# Antibody Fv variants against a Methanolobus B12-binding domain-containing protein

Target sequence: MTDPKLSCQDIIEMARHSIITLDDKEAEFAAQEALDAGLDPVDFIEKGFVEGMREIGDRFEEGKASLVQIFAASRIMDAGMNVLKPRLSKKDKGFCFFGNIAMNA

Starting Fv, numbered sequentially along each chain: VH: EVQLVQSGAEVKKPGASVKVSCKASGYEFDFLYDHWVRQAPGQGLEWIGYISLSEGTITYRRKFQGRVTMTADTSTSTVYMELSSLRSEDTAVYYCARSLARQSALTYWGQGTLVTVSS VL: DVQVTQSPSSLSASVGDRVTITCRSSQSVEDIYGPEPLSWYLHKPGKAPQLLIYEASRLRSGVPDRFSGSGSGTDFTLTISSLQPEDFATYYCQQTVSTPFTFGQGTKVEIK

All structures and binding effects described here come from computed predictions, not measurements.

## VL Y33E + VL R58W

Q: Briefly, how is VL Y33E + VL R58W predicted to change binding?

A: It sharply erodes predicted binding, so the starting design remains the reference, the best so far. There, VL Y33 (CDR-L1) touches target Q69, and VL R58 (CDR-L2) forms salt bridges with target E13 and E55. Tryptophan cannot make those bridges, but the variant has no reliable pose, and either mutation could be responsible.

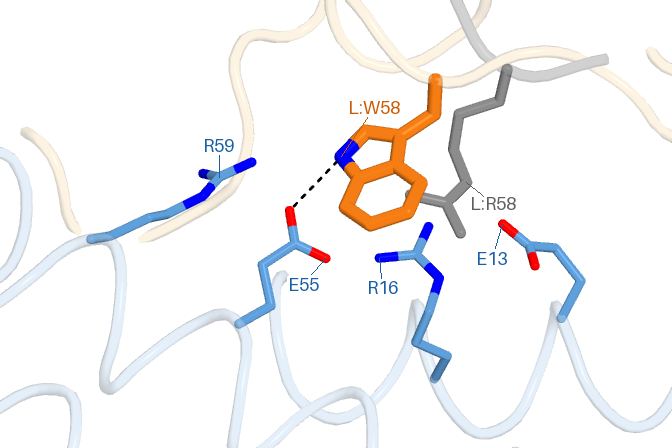
VL R58W with target E13, R16, E55 and R59 (old side chain gray, new orange, target blue). In every panel, a dashed line is a polar contact in that particular model; a bond that most other predictions lack is treated as absent in the text.

## VH F29Y + VH S104R

Q: Would VH F29Y + VH S104R strengthen the modelled grip?

A: No, the modelled grip weakens greatly. VH F29 (CDR-H1) originally grazes target F29, and VH S104 (CDR-H3) grazes target H17. Larger side chains may not fit, though no dependable complex emerges to confirm this.

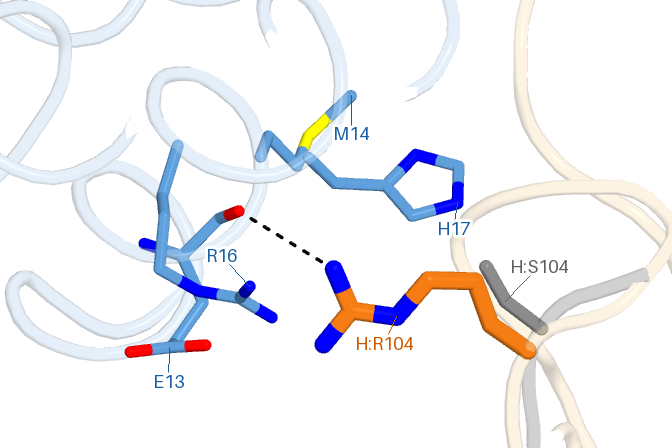
VH S104R with target E13, M14, R16 and H17.

## VH F31K + VH Y108I

Q: Does VH F31K + VH Y108I improve predicted binding?

A: No, predicted binding is far worse. VH F31 (CDR-H1) nestles against target M14, K25, E26 and F29, while VH Y108 (CDR-H3) touches target L6 and hydrogen-bonds to D10. Removing both rings plausibly explains why the variant cannot be placed reliably.

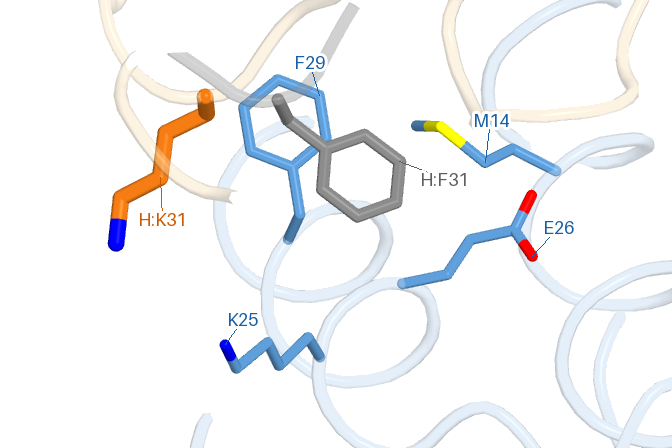
VH F31K with target M14, K25, E26 and F29.

## VH E28S + VL P35H

Q: Which way does computed affinity move with VH E28S + VL P35H?

A: Steeply upward in the prediction, and this variant becomes the reference. In CDR-H1, VH E28 sits near the similarly charged target E33; serine probably relieves that repulsion and rests against target F29. In CDR-L1, VL P35 only brushes target I20, whereas histidine lies against H17 and I20. VL Y33 also shifts from target Q69 to T21. Neither mutation can be credited alone.

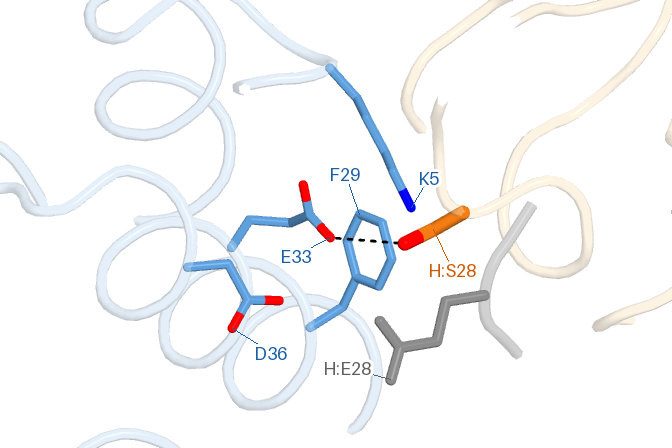
VH E28S with target K5, F29, E33 and D36.

## VH L100D

Q: Does VH L100D give better predicted affinity than the reference has?

A: No, far poorer predicted affinity. This CDR-H3 leucine contacts target L6, D10 and M14. Aspartate yields no trustworthy pose, likely because it removes hydrophobic surface and puts negative charge beside target D10.

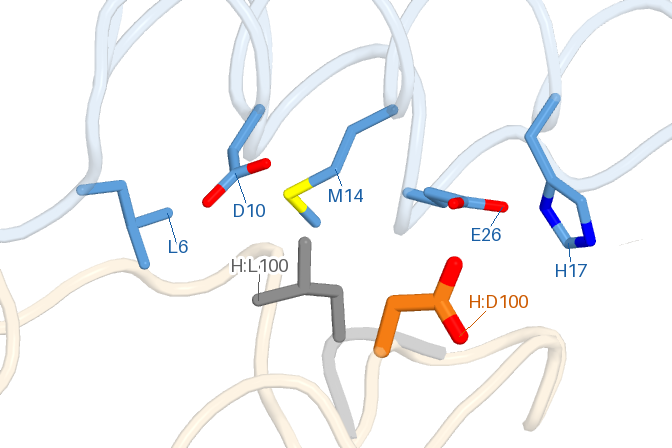
VH L100D, laid onto the reference pose, with target L6, D10, M14, H17 and E26.

## VH G26T

Q: Is VH G26T neutral for predicted binding?

A: No, it is predicted to be detrimental. The CDR-H1 glycine skims target D3 and K5, while threonine leans on target P4. That contact does not explain the loss; perhaps the loop needs glycine's flexibility.

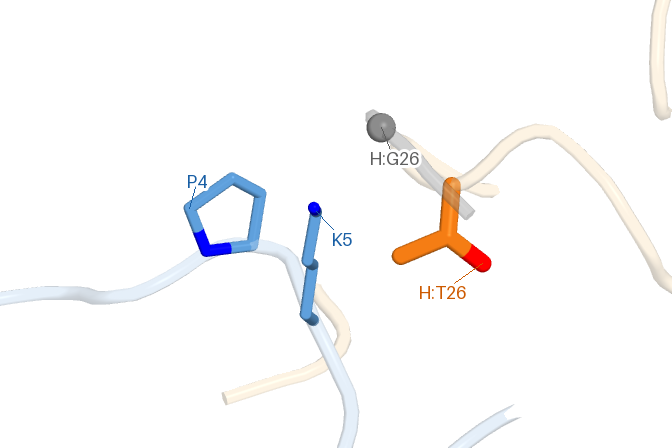
VH G26T with target P4 and K5.

## VH F31Y

Q: How does VH F31Y change modelled binding?

A: It leaves modelled binding about as is, and the reference keeps phenylalanine. Tyrosine retains packing with target M14, K25 and F29, and trades packing with E26 for a hydrogen bond to its backbone, apparently an even exchange.

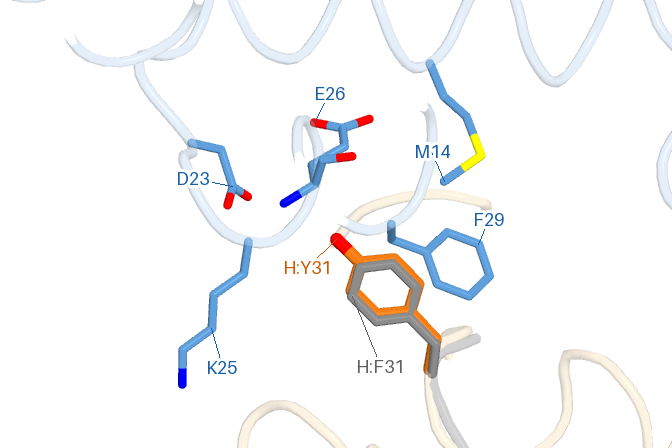
VH F31Y with target M14, D23, K25, E26 and F29.

## VL Y33Q

Q: Would VL Y33Q strengthen the predicted grip?

A: No, the predicted grip is much weaker. In the reference, this tyrosine lies against target T21 and L22. Glutamine keeps only L22, suggesting that a flexible polar side chain covers this patch less well than a ring.

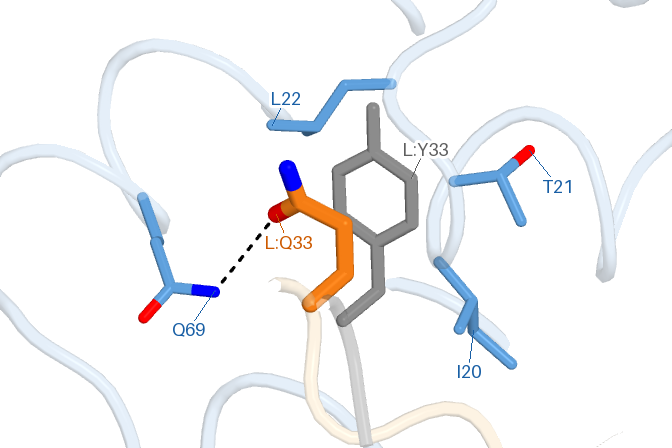
VL Y33Q with target I20, T21, L22 and Q69.

## VH F31L

Q: Does VH F31L improve computed binding?

A: No, it makes computed binding worse. Leucine keeps target F29 but loses M14, K25 and E26. Since tyrosine is tolerated here, aromatic shape seems to matter beyond hydrophobicity alone.

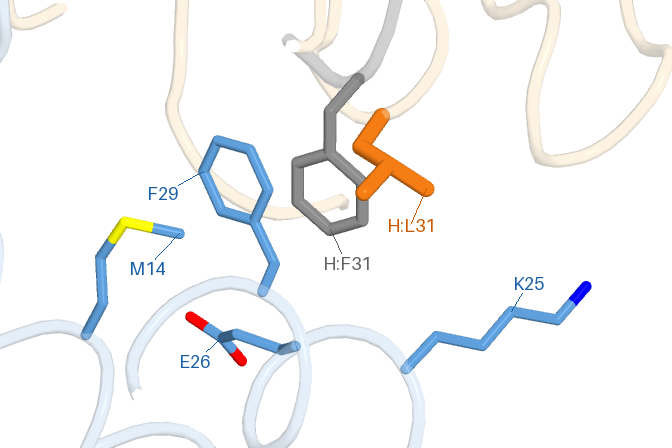
VH F31L with target M14, K25, E26 and F29.

## VH A101T + VL G34R

Q: In which direction does predicted affinity move with VH A101T + VL G34R?

A: Far downward, the prediction says. VH A101 (CDR-H3) scarcely reaches target H17 and E26, while threonine presses against both. VL G34 (CDR-L1) grazes target R59, while arginine makes a backbone hydrogen bond to it. These added contacts do not explain the loss; loop strain or repulsion between the arginines might.

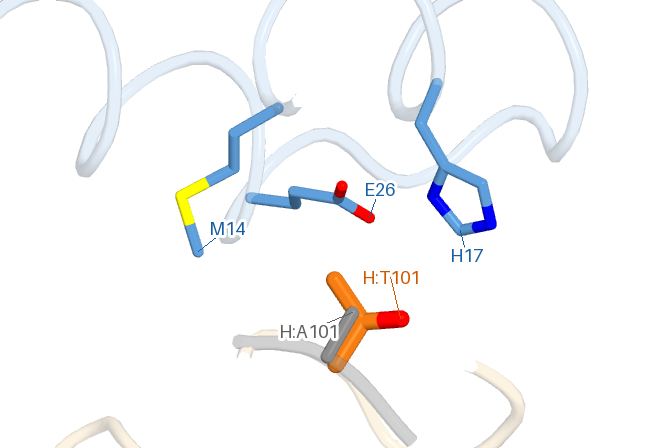
VH A101T with target M14, H17 and E26.

## VH L100I + VL E30T

Q: Does VH L100I + VL E30T beat the reference in modelled affinity?

A: No, modelled affinity is much poorer. Isoleucine keeps target M14 but loses L6 and D10, and framework VH V2 also loses target L6. In CDR-L1, threonine gives up the faint contact between VL E30 and target R59. Altered branching and lost charge attraction could both contribute.

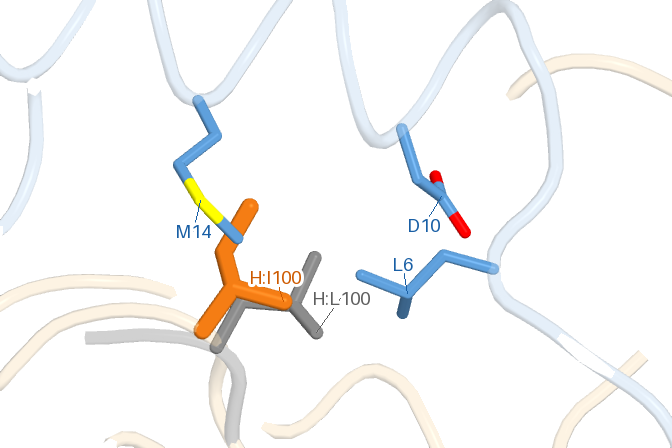
VH L100I with target L6, D10 and M14.

## VH L100F + VL Y33F

Q: Is VH L100F + VL Y33F neutral as far as predicted binding goes?

A: No, predicted binding suffers. VL F33 preserves the contacts with target T21 and L22. VH F100 keeps target L6 and M14 but loses D10, and VH F31 loses target K25 and E26. Added bulk at VH 100 may disturb nearby packing, though the missing VL hydroxyl could also matter.

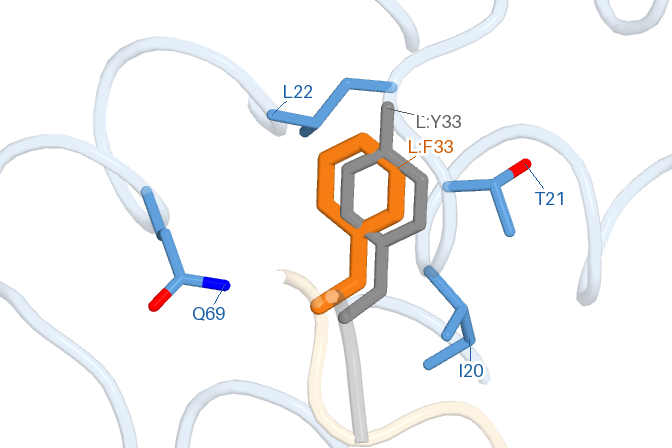
VL Y33F with target I20, T21, L22 and Q69.

## VH Y27Q + VL E55S

Q: Briefly, what does VH Y27Q + VL E55S do to computed binding?

A: It severely erodes computed binding. In the reference, VH Y27 (CDR-H1) brushes target K5, and VL E55 (CDR-L2) forms a salt bridge with target R16. The variant's pose is uncertain; losing either the bridge or the ring's possible support of its loop could be why.

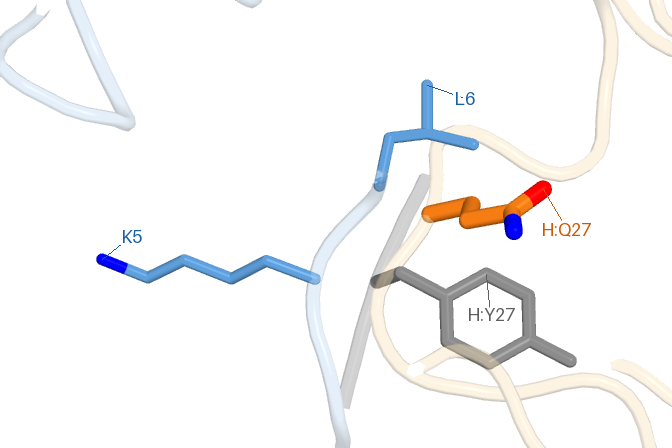
VH Y27Q with target K5 and L6.

## VH T107I + VL R60K

Q: Would VH T107I + VL R60K tighten the modelled grip?

A: No, it weakens the modelled grip. VH 107 (CDR-H3) still only grazes target D10, and VL 60 (CDR-L2) keeps its salt bridge to the same residue. The contacts leave this result unexplained.

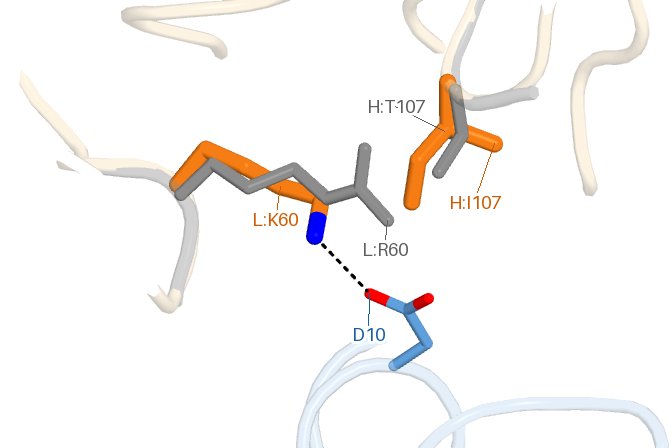
VH T107I + VL R60K with target D10.

## VH S28Y + VH T107K

Q: Does VH S28Y + VH T107K improve predicted binding?

A: No, predicted binding is much worse. VH K107 gains packing and a salt bridge with target D10, but VH Y28 loses serine's contact with target F29 and finds no stable replacement. Tyrosine may be too bulky, or lysine may crowd the existing partners of target D10.

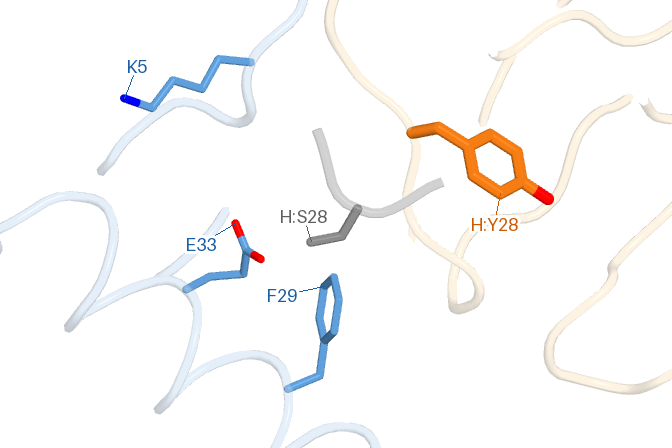
VH S28Y with target K5, F29 and E33.

## VH S54R

Q: Which way does computed affinity move with VH S54R?

A: Computed affinity moves upward, making this the new reference. The CDR-H2 serine has no lasting target contact, whereas arginine forms a salt bridge with target D23. Its length and positive charge appear to extend the interface to this acidic loop residue.

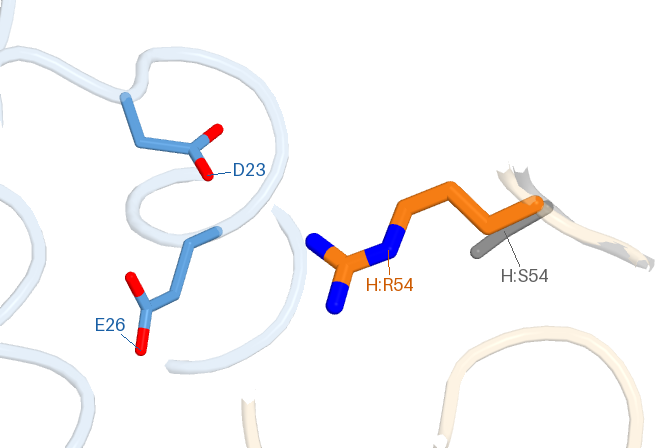
VH S54R with target D23 and E26.

## VL H35L + VL R60K

Q: Does VL H35L + VL R60K give better predicted affinity than the reference?

A: Yes, better predicted affinity, and both mutations are kept. VL H35 touches target I20 and T21 in the reference; leucine touches only I20, plausibly a better hydrophobic match. VL K60 preserves the bridge to target D10, and VL S61 gains a backbone hydrogen bond to target Q9. VL R60K also appears in a losing pair, so its own effect is unresolved.

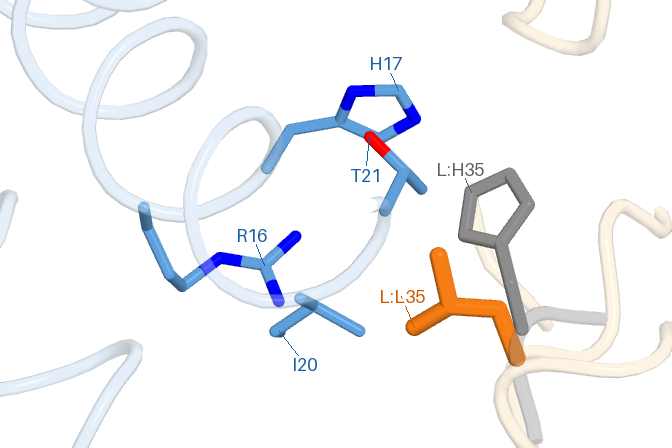
VL H35L with target R16, H17, I20 and T21.

## VH E28S + VH S54R + VL P35L + VL R60K

The best design overall carries these mutations, has a confidently modelled interface, and is predicted to bind far better than the start.

Its sequence: VH: EVQLVQSGAEVKKPGASVKVSCKASGYSFDFLYDHWVRQAPGQGLEWIGYISLREGTITYRRKFQGRVTMTADTSTSTVYMELSSLRSEDTAVYYCARSLARQSALTYWGQGTLVTVSS VL: DVQVTQSPSSLSASVGDRVTITCRSSQSVEDIYGLEPLSWYLHKPGKAPQLLIYEASRLKSGVPDRFSGSGSGTDFTLTISSLQPEDFATYYCQQTVSTPFTFGQGTKVEIK

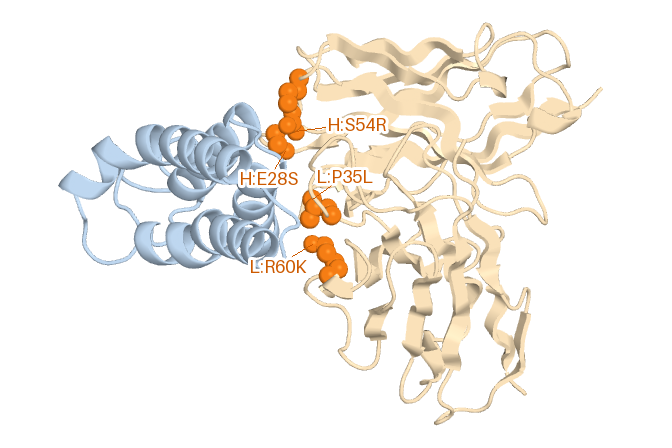
The final complex, target pale blue and binder pale orange, with side chains that differ from the start as orange spheres.

The predictions favor an aromatic ring at VH 31 against target M14 and F29, leucine at VH 100 beside target D10 and M14, and tyrosine at VL 33 along target I20 to L22. Paired mutations suggest, less firmly, a small uncharged residue at VH 28, leucine at VL 35 and tyrosine at VH 108.

Around this packing, they favor complementary charges. The clearest case is VH R54 with target D23. The best design also pairs VL E30 with target R59, VL E55 with target R16, VL R58 with target E13 and E55, and VL K60 with target D10.

They argue against aspartate at VH 100, leucine at VH 31, glutamine at VL 33, threonine at VH 26 and, probably, an acidic side chain near target E33. Enlarging a residue that merely grazes the target calls for caution, since added contacts often accompany weaker predicted binding.